Scientist: A tyrosine in a loop just past a helix stands out on this target, a carrier domain-containing protein from an unclassified Micromonospora.

The target sequence is MNTEKHEQLGDPVTTNEPVREPGTVVRDVVAAAWRDALRVERVGDDDNFFRLGGDSLTAARLAAALRTALDVRVPMSAVFEHPTVAELAAALRAEHGPALDETAEQYLTVLGYSDADTASILGRLE

The starting antibody Fv is VH: EVQLVESGGGLVQPGRSLTLSCGASGFTFSDHNMHWVRQAPGKGLEWVSGINGSGSYTGYADSVKGRFIISRDNAKNSLYLHMRSLTAEDTALYYCAKQTVVRGRFSAFLGYWGQGTLVTVSS VL: QSVLTQPPSVSAAPGQKVAISCSGSTSSIFFFDVSWYQQFPGTAPKLLLYDTDKRPSGIPDRFSGSKSGTSATLGITGLQTGDEAVYFCSTFYVKKMAFLFGGGTKLTVL

The two are predicted to dock like this:
């Protein structure tokens, strides 16, 4: 039996679990930053930041948090132009390239998230 | 119960080396970032170094960078601090500390601390 | 050298309340994650508050925290002689996985 850490969950039950796709870690970081900025427990990829109670103050906080997490410029205007988690994550990744994935992973690492816990801790596996 | 027990402190001469150890129990050691924090006699707390669960990422205070090396052995549930080129300014009580994760939050804080091991650097 | 500034000491009578300040620079990174630690003489620091105002299990609600601008505050009400300790604030600097500590505040209950 050949086992590879990043592709092997080791259990027939896991055949129905989401497979980690390239680029999902930036989306996970954006979603977590949204939940923290809005003080909510859950955010869907297509929820609108401003319909969930976001305003210019919370958008500024979100942009600052993402600049810290992803080590790139994130202007507050990006939150207004891309008001969903999916749109903002895609825009940031498109602007800064696939290297952003590594930066997002390092951010989660220094906050103490293990690779095995990422999907469960950040709420993707509901 | 989380337990962190430091050892390896002692009296050393300036310029010498010393290795500190921290034995961990009561949690899955390999899942958690670990840190060394020191406190000089009568002084405040100074962060020294940190290491992530797998050991792939490390950080150092500027005052020790290049002289100290943090490492871990997850099979032995042990954290280490390899200290070289010691000076009197390294005299302190050295604490092992566990970083705590709050699921779903961007949080970082030191939830659990050991009792410390004393390092005295003096001729 | 700490960039988090705390008063070196505060005091109040039993049953009263105190506030212990922790002032940082205008950098937003210093007020992103504020935690507080309590240290009794001859013992290790113990986590008192995390995320500015959250209490871990076992910390009574007379300990509270808040943040305004570039400053954080630890509040203690119903002071007891057993609260005499040194209190440290701390923030996390993500880029180096580093903790920055204030200089500590010695609380005396008279």
């Amino acid at each position: 039996m050949n086992t590879e850490k990043h592709e092997q969950l080791g259990d027939p039950v896991t055949t129905n679990e989401p497979v980690r796709e390239p680029g999902t870690v930036v989306r996970d970081v954006v979603a977590a930053a949204w939940r923290d900025a809005l003080r909510v427990e859950r955010v869907g990829d297509d929820d609108n930041f401003f319909r969930l109670g976001g305003d210019s103050l919370t958008a500024a906080r979100l942009a600052a948090a993402l600049r810290t997490a992803l080590d790139v410029r994130v202007p507050m205007s990006a939150v207004f132009e891309h008001p969903t988690v999916a749109e903002l994550a895609a825009a940031l990744r498109a602007e800064h390239g696939p290297a952003l994935d590594e930066t997002a992973e390092q951010y989660l690492t220094v906050l103490g998230y293990s690779d095995a816990d990422t999907a469960s801790i950040l709420g993707r596996l509901e | 119960e989380v337990q962190l027990v430091e050892s390896g402190g002692g009296l050393v001469q300036p310029g010498r080396s010393l290795t500190l150890s921290c034995g961990a129990s009561g949690f899955t050691f390999s899942d958690h970032n670990m840190h060394w924090v020191r406190q000089a006699p009568g002084k405040g707390l100074e962060w020294v170094s940190g290491i992530n669960g797998s050991g792939s990422y490390t950080g150092y205070a500027d005052s020790v960078k290049g002289r100290f090396i943090i490492s871990r052995d997850n099979a032995k549930n042990s954290l280490y601090l390899h200290m070289r080129s010691l000076t009197a300014e390294d005299t302190a009580l050295y604490y092992c500390a566990k970083q705590t994760v709050v699921r779903g939050r961007f949080s970082a804080f030191l939830g659990y601390w050991g009792q410390g091991t004393l390092v005295t650097v003096s001729s | 050298q700490s960039v988090l500034t705390q008063p070196p000491s505060v005091s109040a009578a039993p049953g009263q309340k105190v506030a212990i300040s922790c002032s940082g620079s205008t950098s937003s990174i210093f007020f992103f994650d504020v935690s507080w630690y309590q240290q009794f003489p001859g013992t290790a620091p113990k986590l008192l508050l995390y995320d500015t105002d959250k209490r871990p299990s076992g910390i009574p609600d007379r300990f509270s925290g808040s943040k305004s601008g570039t400053s954080a505050t630890l509040g203690i009400t119903g002071l007891q002689t057993g609260d005499e300790a040194v209190y440290f604030c701390s923030t996390f600097y993500v880029k180096k996985m580093a903790f920055l500590f204030g200089g500590g505040t010695k609380l005396t209950v008279l």

With each chain numbered sequentially, what holds that tyrosine?

Colleague: Target Tyr113 hydrogen-bonds to the backbone of CDR-H3. Nearby, heavy Asn33 and Gln99 bond to the target's 109–111 backbone, and heavy Phe106 rests against target Ala32, Ala33, Tyr107 and Leu111. All structures and outcomes here are computed predictions, not measurements.

Scientist: With that as the template, what do heavy p.Ala108Gly and light p.Phe32Tyr do?

Colleague: The design is far less likely to bind, by the model, and has no reliable pose. Heavy Ala108 in CDR-H3 only grazed target Leu111, and light Phe32 in CDR-L1 had no lasting contact. Glycine may loosen the loop, but the contacts don't explain the loss.

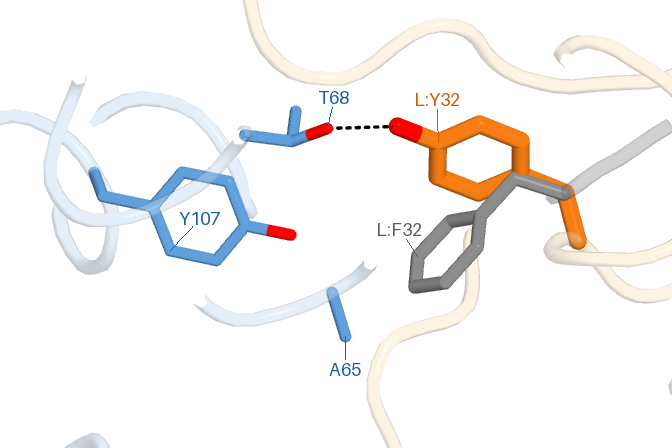
Light p.Phe32Tyr near target Ala65, Thr68 and Tyr107, with the old side chain gray, the new orange and the target blue. The close-ups each come from a single predicted structure, whose polar contacts are dashed; some don't hold up in repeat predictions, and the text doesn't count them.

Scientist: What about heavy p.Asp31Asn, p.Tyr57Trp and p.Phe106Tyr?

Colleague: The modelled interaction gets much weaker, with no dependable pose. Asp31 in CDR-H1 brushed target Gly112, and Tyr57 in CDR-H2 lay against target Val110. A hydroxyl may suit Phe106's largely nonpolar patch poorly, though no substitution is isolated.

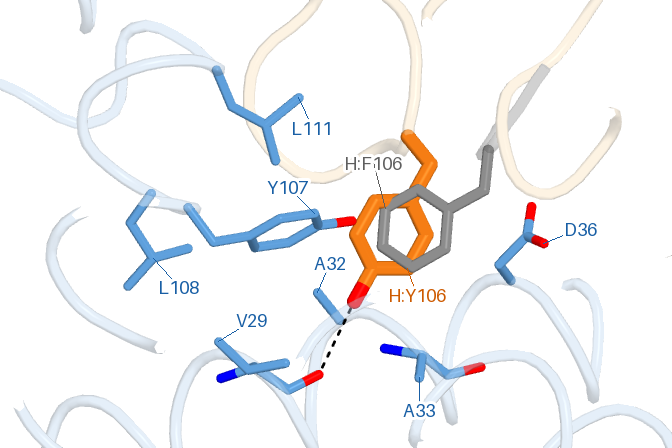
Heavy p.Phe106Tyr near target Ala32, Ala33, Tyr107 and Leu111.

Scientist: And light p.Phe92Gln with p.Met97Tyr, in CDR-L3?

Colleague: Binding is less likely, by the model. Position 92 trades packing on target Leu111 for a hydrogen bond to the Val110 backbone, while 97 still touches Val110. The bond may not repay the lost hydrophobic contact.

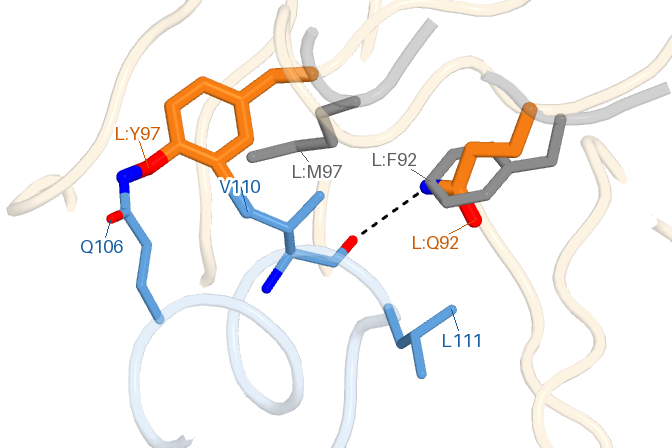
Light p.Phe92Gln and p.Met97Tyr with target Gln106, Val110 and Leu111.

Scientist: Heavy p.Asn52His with light p.Phe92Pro?

Colleague: The modelled interaction weakens sharply, and the pose becomes uncertain. Heavy Asn52 in CDR-H2 sat against target Thr109. Proline removes the ring that covered target Leu111 and could distort CDR-L3, but either change might be responsible.

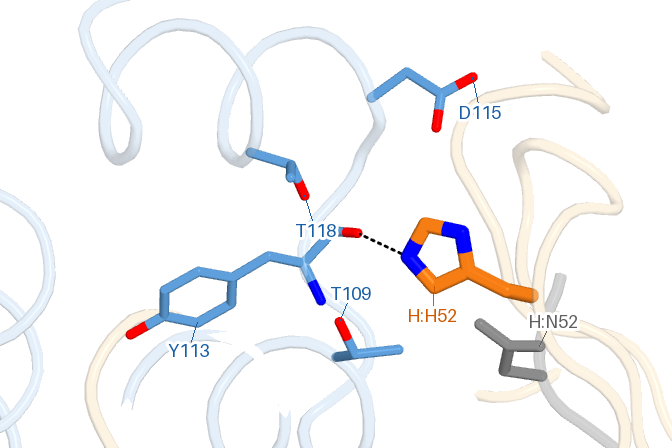
Heavy p.Asn52His near target Thr109 and Tyr113.

Scientist: How do heavy p.Asp31Asn and p.Arg103Tyr fare?

Colleague: The design is about as likely to bind, by the model, so the template stays. Position 31 remains peripheral. Arg103 in CDR-H3 skimmed the target; in a shifted pose, tyrosine bonds to the target Ser120 backbone and packs against Ile121, without evident benefit.

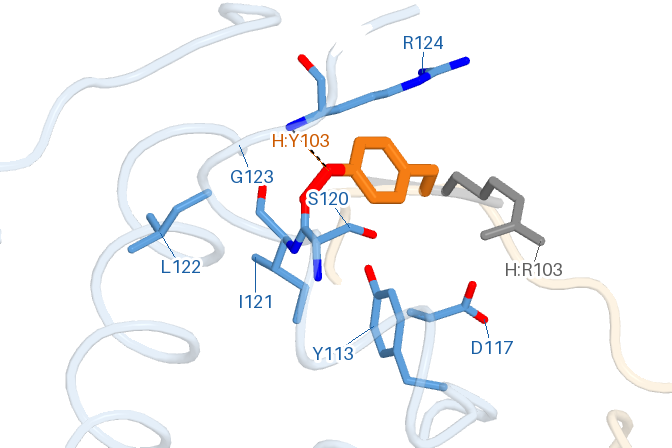
Heavy p.Arg103Tyr with target Ser120 and Ile121.

Scientist: Heavy p.Phe106Met with light p.Lys95Arg?

Colleague: The modelled interaction gets stronger, and this becomes the template. As the pose moves, flexible Met106 keeps the ring's partners and adds target Asp36, including a bond from its own backbone. Light Arg95 in CDR-L3 keeps lysine's salt bridge to target Asp71, and also bonds to the backbone of Arg67 and Thr68, plausibly through its broader guanidinium group. Either could account for the gain.

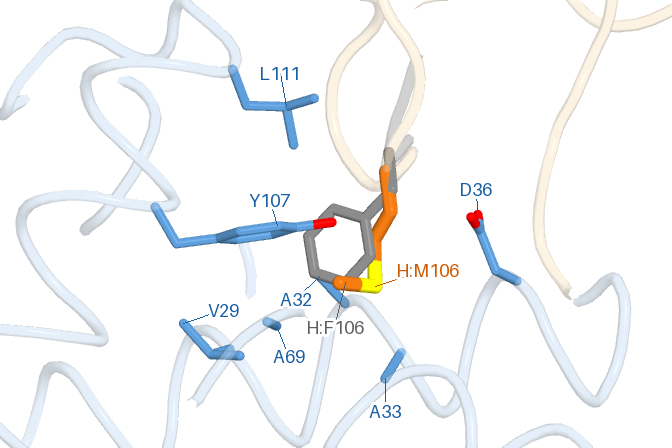
Heavy p.Phe106Met with target Ala32, Ala33, Asp36, Tyr107 and Leu111.

Scientist: What happens with heavy p.Tyr57Gln and p.Met106Tyr?

Colleague: By the model, binding is far less likely, and no convincing pose emerges. Tyr57 covered target Gln106, Thr109 and Val110, and Met106 fitted the alanine patch. Both designs with Tyr106 lose their pose, but both also alter position 57.

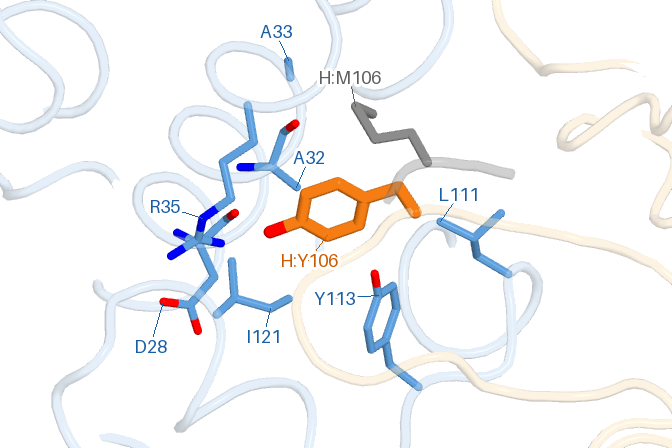
Heavy p.Met106Tyr laid onto the earlier pose, near target Ala32, Ala33 and Leu111.

Scientist: Heavy p.Val101Thr and light p.Arg95His?

Colleague: The modelled interaction is weaker. Heavy Val101 in CDR-H3 lay on target Gly112 and Tyr113. Threonine bonds to the target Leu111 backbone and the shifted loop engages Asp117, but heavy Val102 and Gly104 lose their bonds to Tyr113. Light His95, shorter and mostly neutral, gives up the Asp71 salt bridge. The losses seem to outweigh the gains.

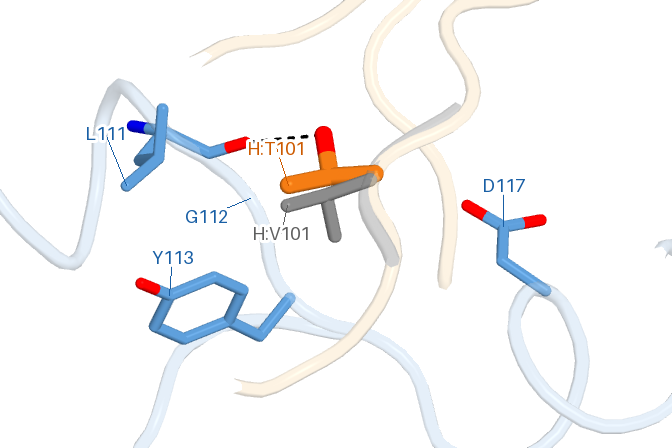
Heavy p.Val101Thr with target Leu111, Tyr113 and Asp117, the old binder laid onto the new pose.

Scientist: Heavy p.Asn52Thr and p.Ser56Lys, with light p.Met97Val?

Colleague: The modelled interaction is essentially unchanged, and so is the template. Heavy Thr52 adds target Val110 to its Thr109 contact, position 56 in CDR-H2 stays clear, and light Val97 still reaches Val110. Elsewhere, light Phe32 meets target Thr68, while heavy Met106 loses its bond to Asp36.

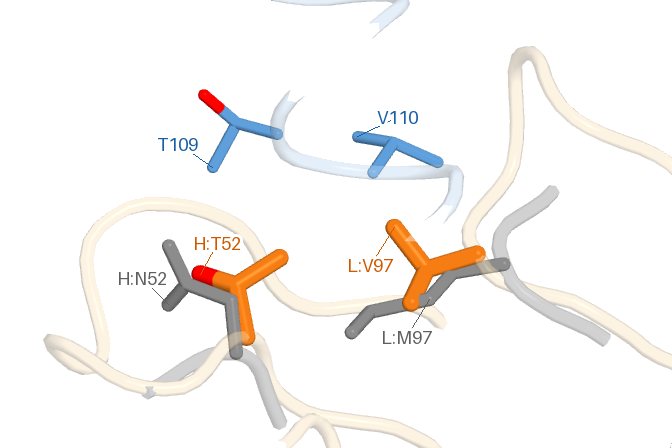
Heavy p.Asn52Thr and light p.Met97Val with target Thr109 and Val110.

Scientist: Heavy p.Asn33His, p.Asn52Thr and p.Val101Pro?

Colleague: This design is more likely to bind, by the model, and takes over as template. In a shifted pose, His33 in CDR-H1 keeps the bond to the target Thr109 backbone and swaps the Val110 bond for packing on Val110 and Gly112. Thr52 loses contact. Pro101 keeps valine's partners and may stiffen CDR-H3, though the credit can't be divided.

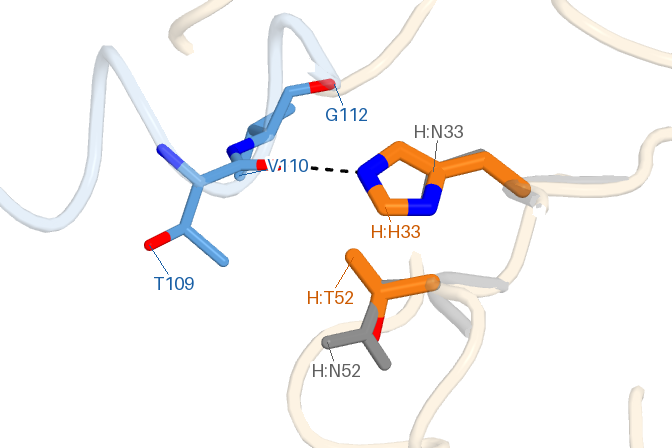
Heavy p.Asn33His and p.Asn52Thr near target Thr109, Val110 and Gly112, the old binder laid onto the new pose.

Scientist: Heavy p.Thr28Tyr with p.Tyr57Ser?

Colleague: The modelled interaction weakens and the pose moves. Position 28 in CDR-H1 has no stable contact either way. Serine loses tyrosine's hold on target Gln106, Thr109 and Val110, which is the likelier cause.

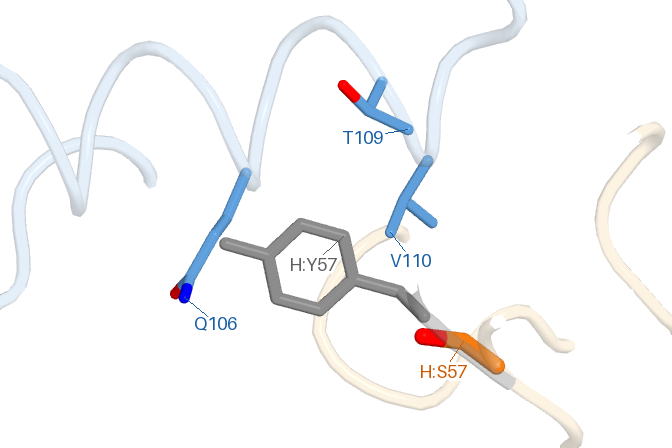
Heavy p.Tyr57Ser near target Gln106, Thr109 and Val110.

Scientist: Heavy p.Pro101Ile with light p.Phe32Tyr?

Colleague: The model makes this one less likely to bind. Heavy Ile101 adds target Leu111 to proline's contacts, but the pose shifts, light Tyr32 nearly slips off target Thr68, and heavy Arg105 loses a bond to the Val40 backbone. Proline's rigidity may matter more than extra packing.

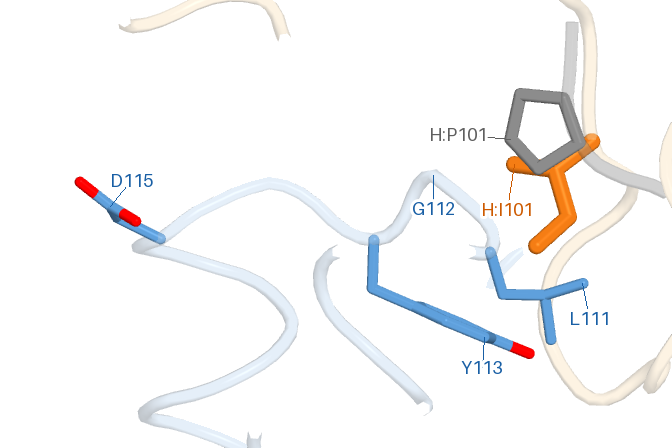
Heavy p.Pro101Ile with target Leu111, Gly112 and Tyr113.

Scientist: And heavy p.Pro101Val with p.Met106Phe?

Colleague: Restoring these starting residues weakens the modelled interaction. Val101 also reaches target Leu111. Phe106 spreads to target Val29, Ala65 and Ala69, but the backbone bond to Asp36 goes. A rigid ring may seat the loop less well.

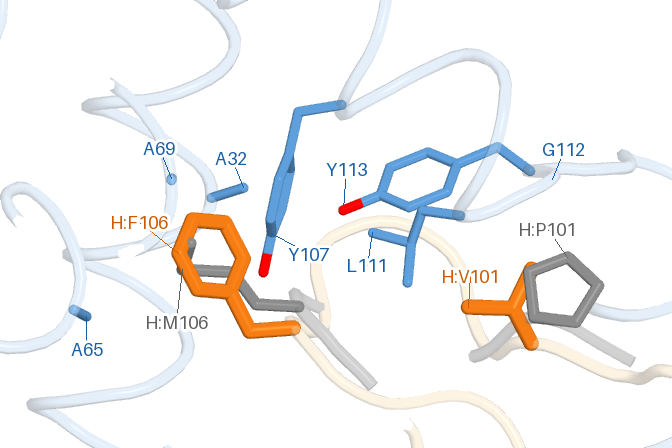
Heavy p.Pro101Val and p.Met106Phe with target Ala32, Ala65, Ala69, Leu111 and Tyr113.

Scientist: What about heavy p.Arg105His and p.Met106Leu, in CDR-H3?

Colleague: The modelled interaction strengthens, giving a new template. His105 replaces arginine's salt bridge to target Asp36 and bonds to the Arg35 and Val40 backbone with hydrogen bonds to Asp36 and Glu41. Leu106 keeps the alanine patch and the Asp36 bond, and regains Leu111. As the pose shifts, light Phe30 meets target Leu57 and light Lys54 pairs with Glu41. The pair may seat the loop better, but neither substitution is isolated.

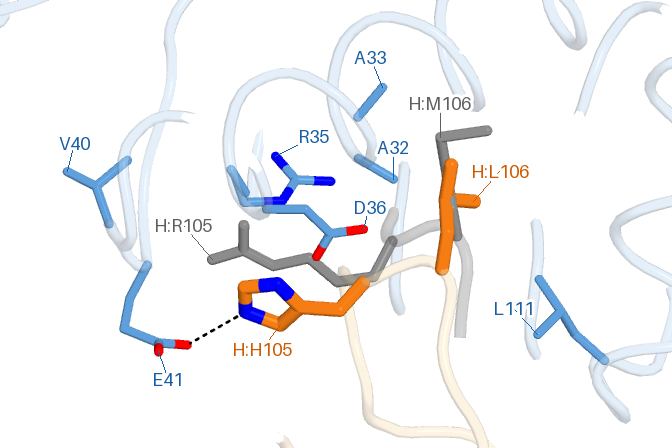
Heavy p.Arg105His and p.Met106Leu with target Ala32, Ala33, Asp36, Glu41 and Leu111.

Scientist: Which design is best overall?

Colleague: That last one, which has a confident pose and is far more likely to bind than the start, by the model. It carries heavy p.Asn33His, p.Asn52Thr, p.Val101Pro, p.Arg105His and p.Phe106Leu, plus light p.Lys95Arg.

Its sequence is VH: EVQLVESGGGLVQPGRSLTLSCGASGFTFSDHHMHWVRQAPGKGLEWVSGITGSGSYTGYADSVKGRFIISRDNAKNSLYLHMRSLTAEDTALYYCAKQTPVRGHLSAFLGYWGQGTLVTVSS VL: QSVLTQPPSVSAAPGQKVAISCSGSTSSIFFFDVSWYQQFPGTAPKLLLYDTDKRPSGIPDRFSGSKSGTSATLGITGLQTGDEAVYFCSTFYVRKMAFLFGGGTKLTVL

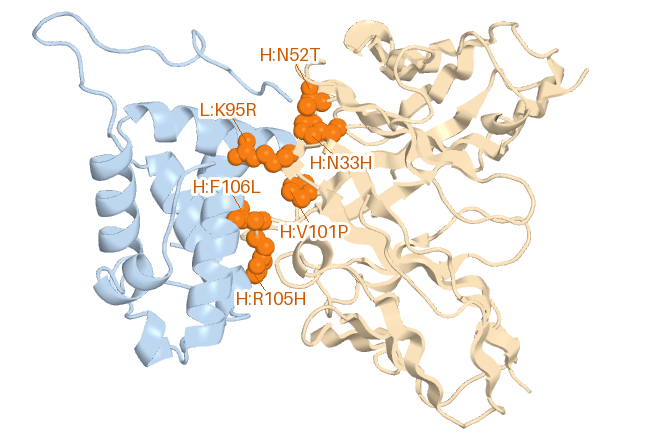
The final complex, target pale blue and binder pale orange, with side chains that differ from the start as orange spheres.

Scientist: So what does this target want?

Colleague: Bearing in mind that substitutions come in groups, the predictions favor hydrogen bonds from heavy His33 and Gln99 to the target's 109–111 backbone, and hydrophobic cover on Val110 and Leu111 from light Phe92. They favor proline at heavy 101, with CDR-H3's backbone bonded to target Tyr113, histidine at heavy 105 beside target Asp36 and Glu41, and an aliphatic side chain at heavy 106 on the alanine patch. On the light chain, they favor arginine at 95 near target Asp71, and the existing aspartates at 33, 51 and 53 facing target Arg39. They argue against tyrosine at heavy 106 or light 32, replacing heavy Tyr57 or light Phe92, and adding contacts at the cost of the bonds to Tyr113.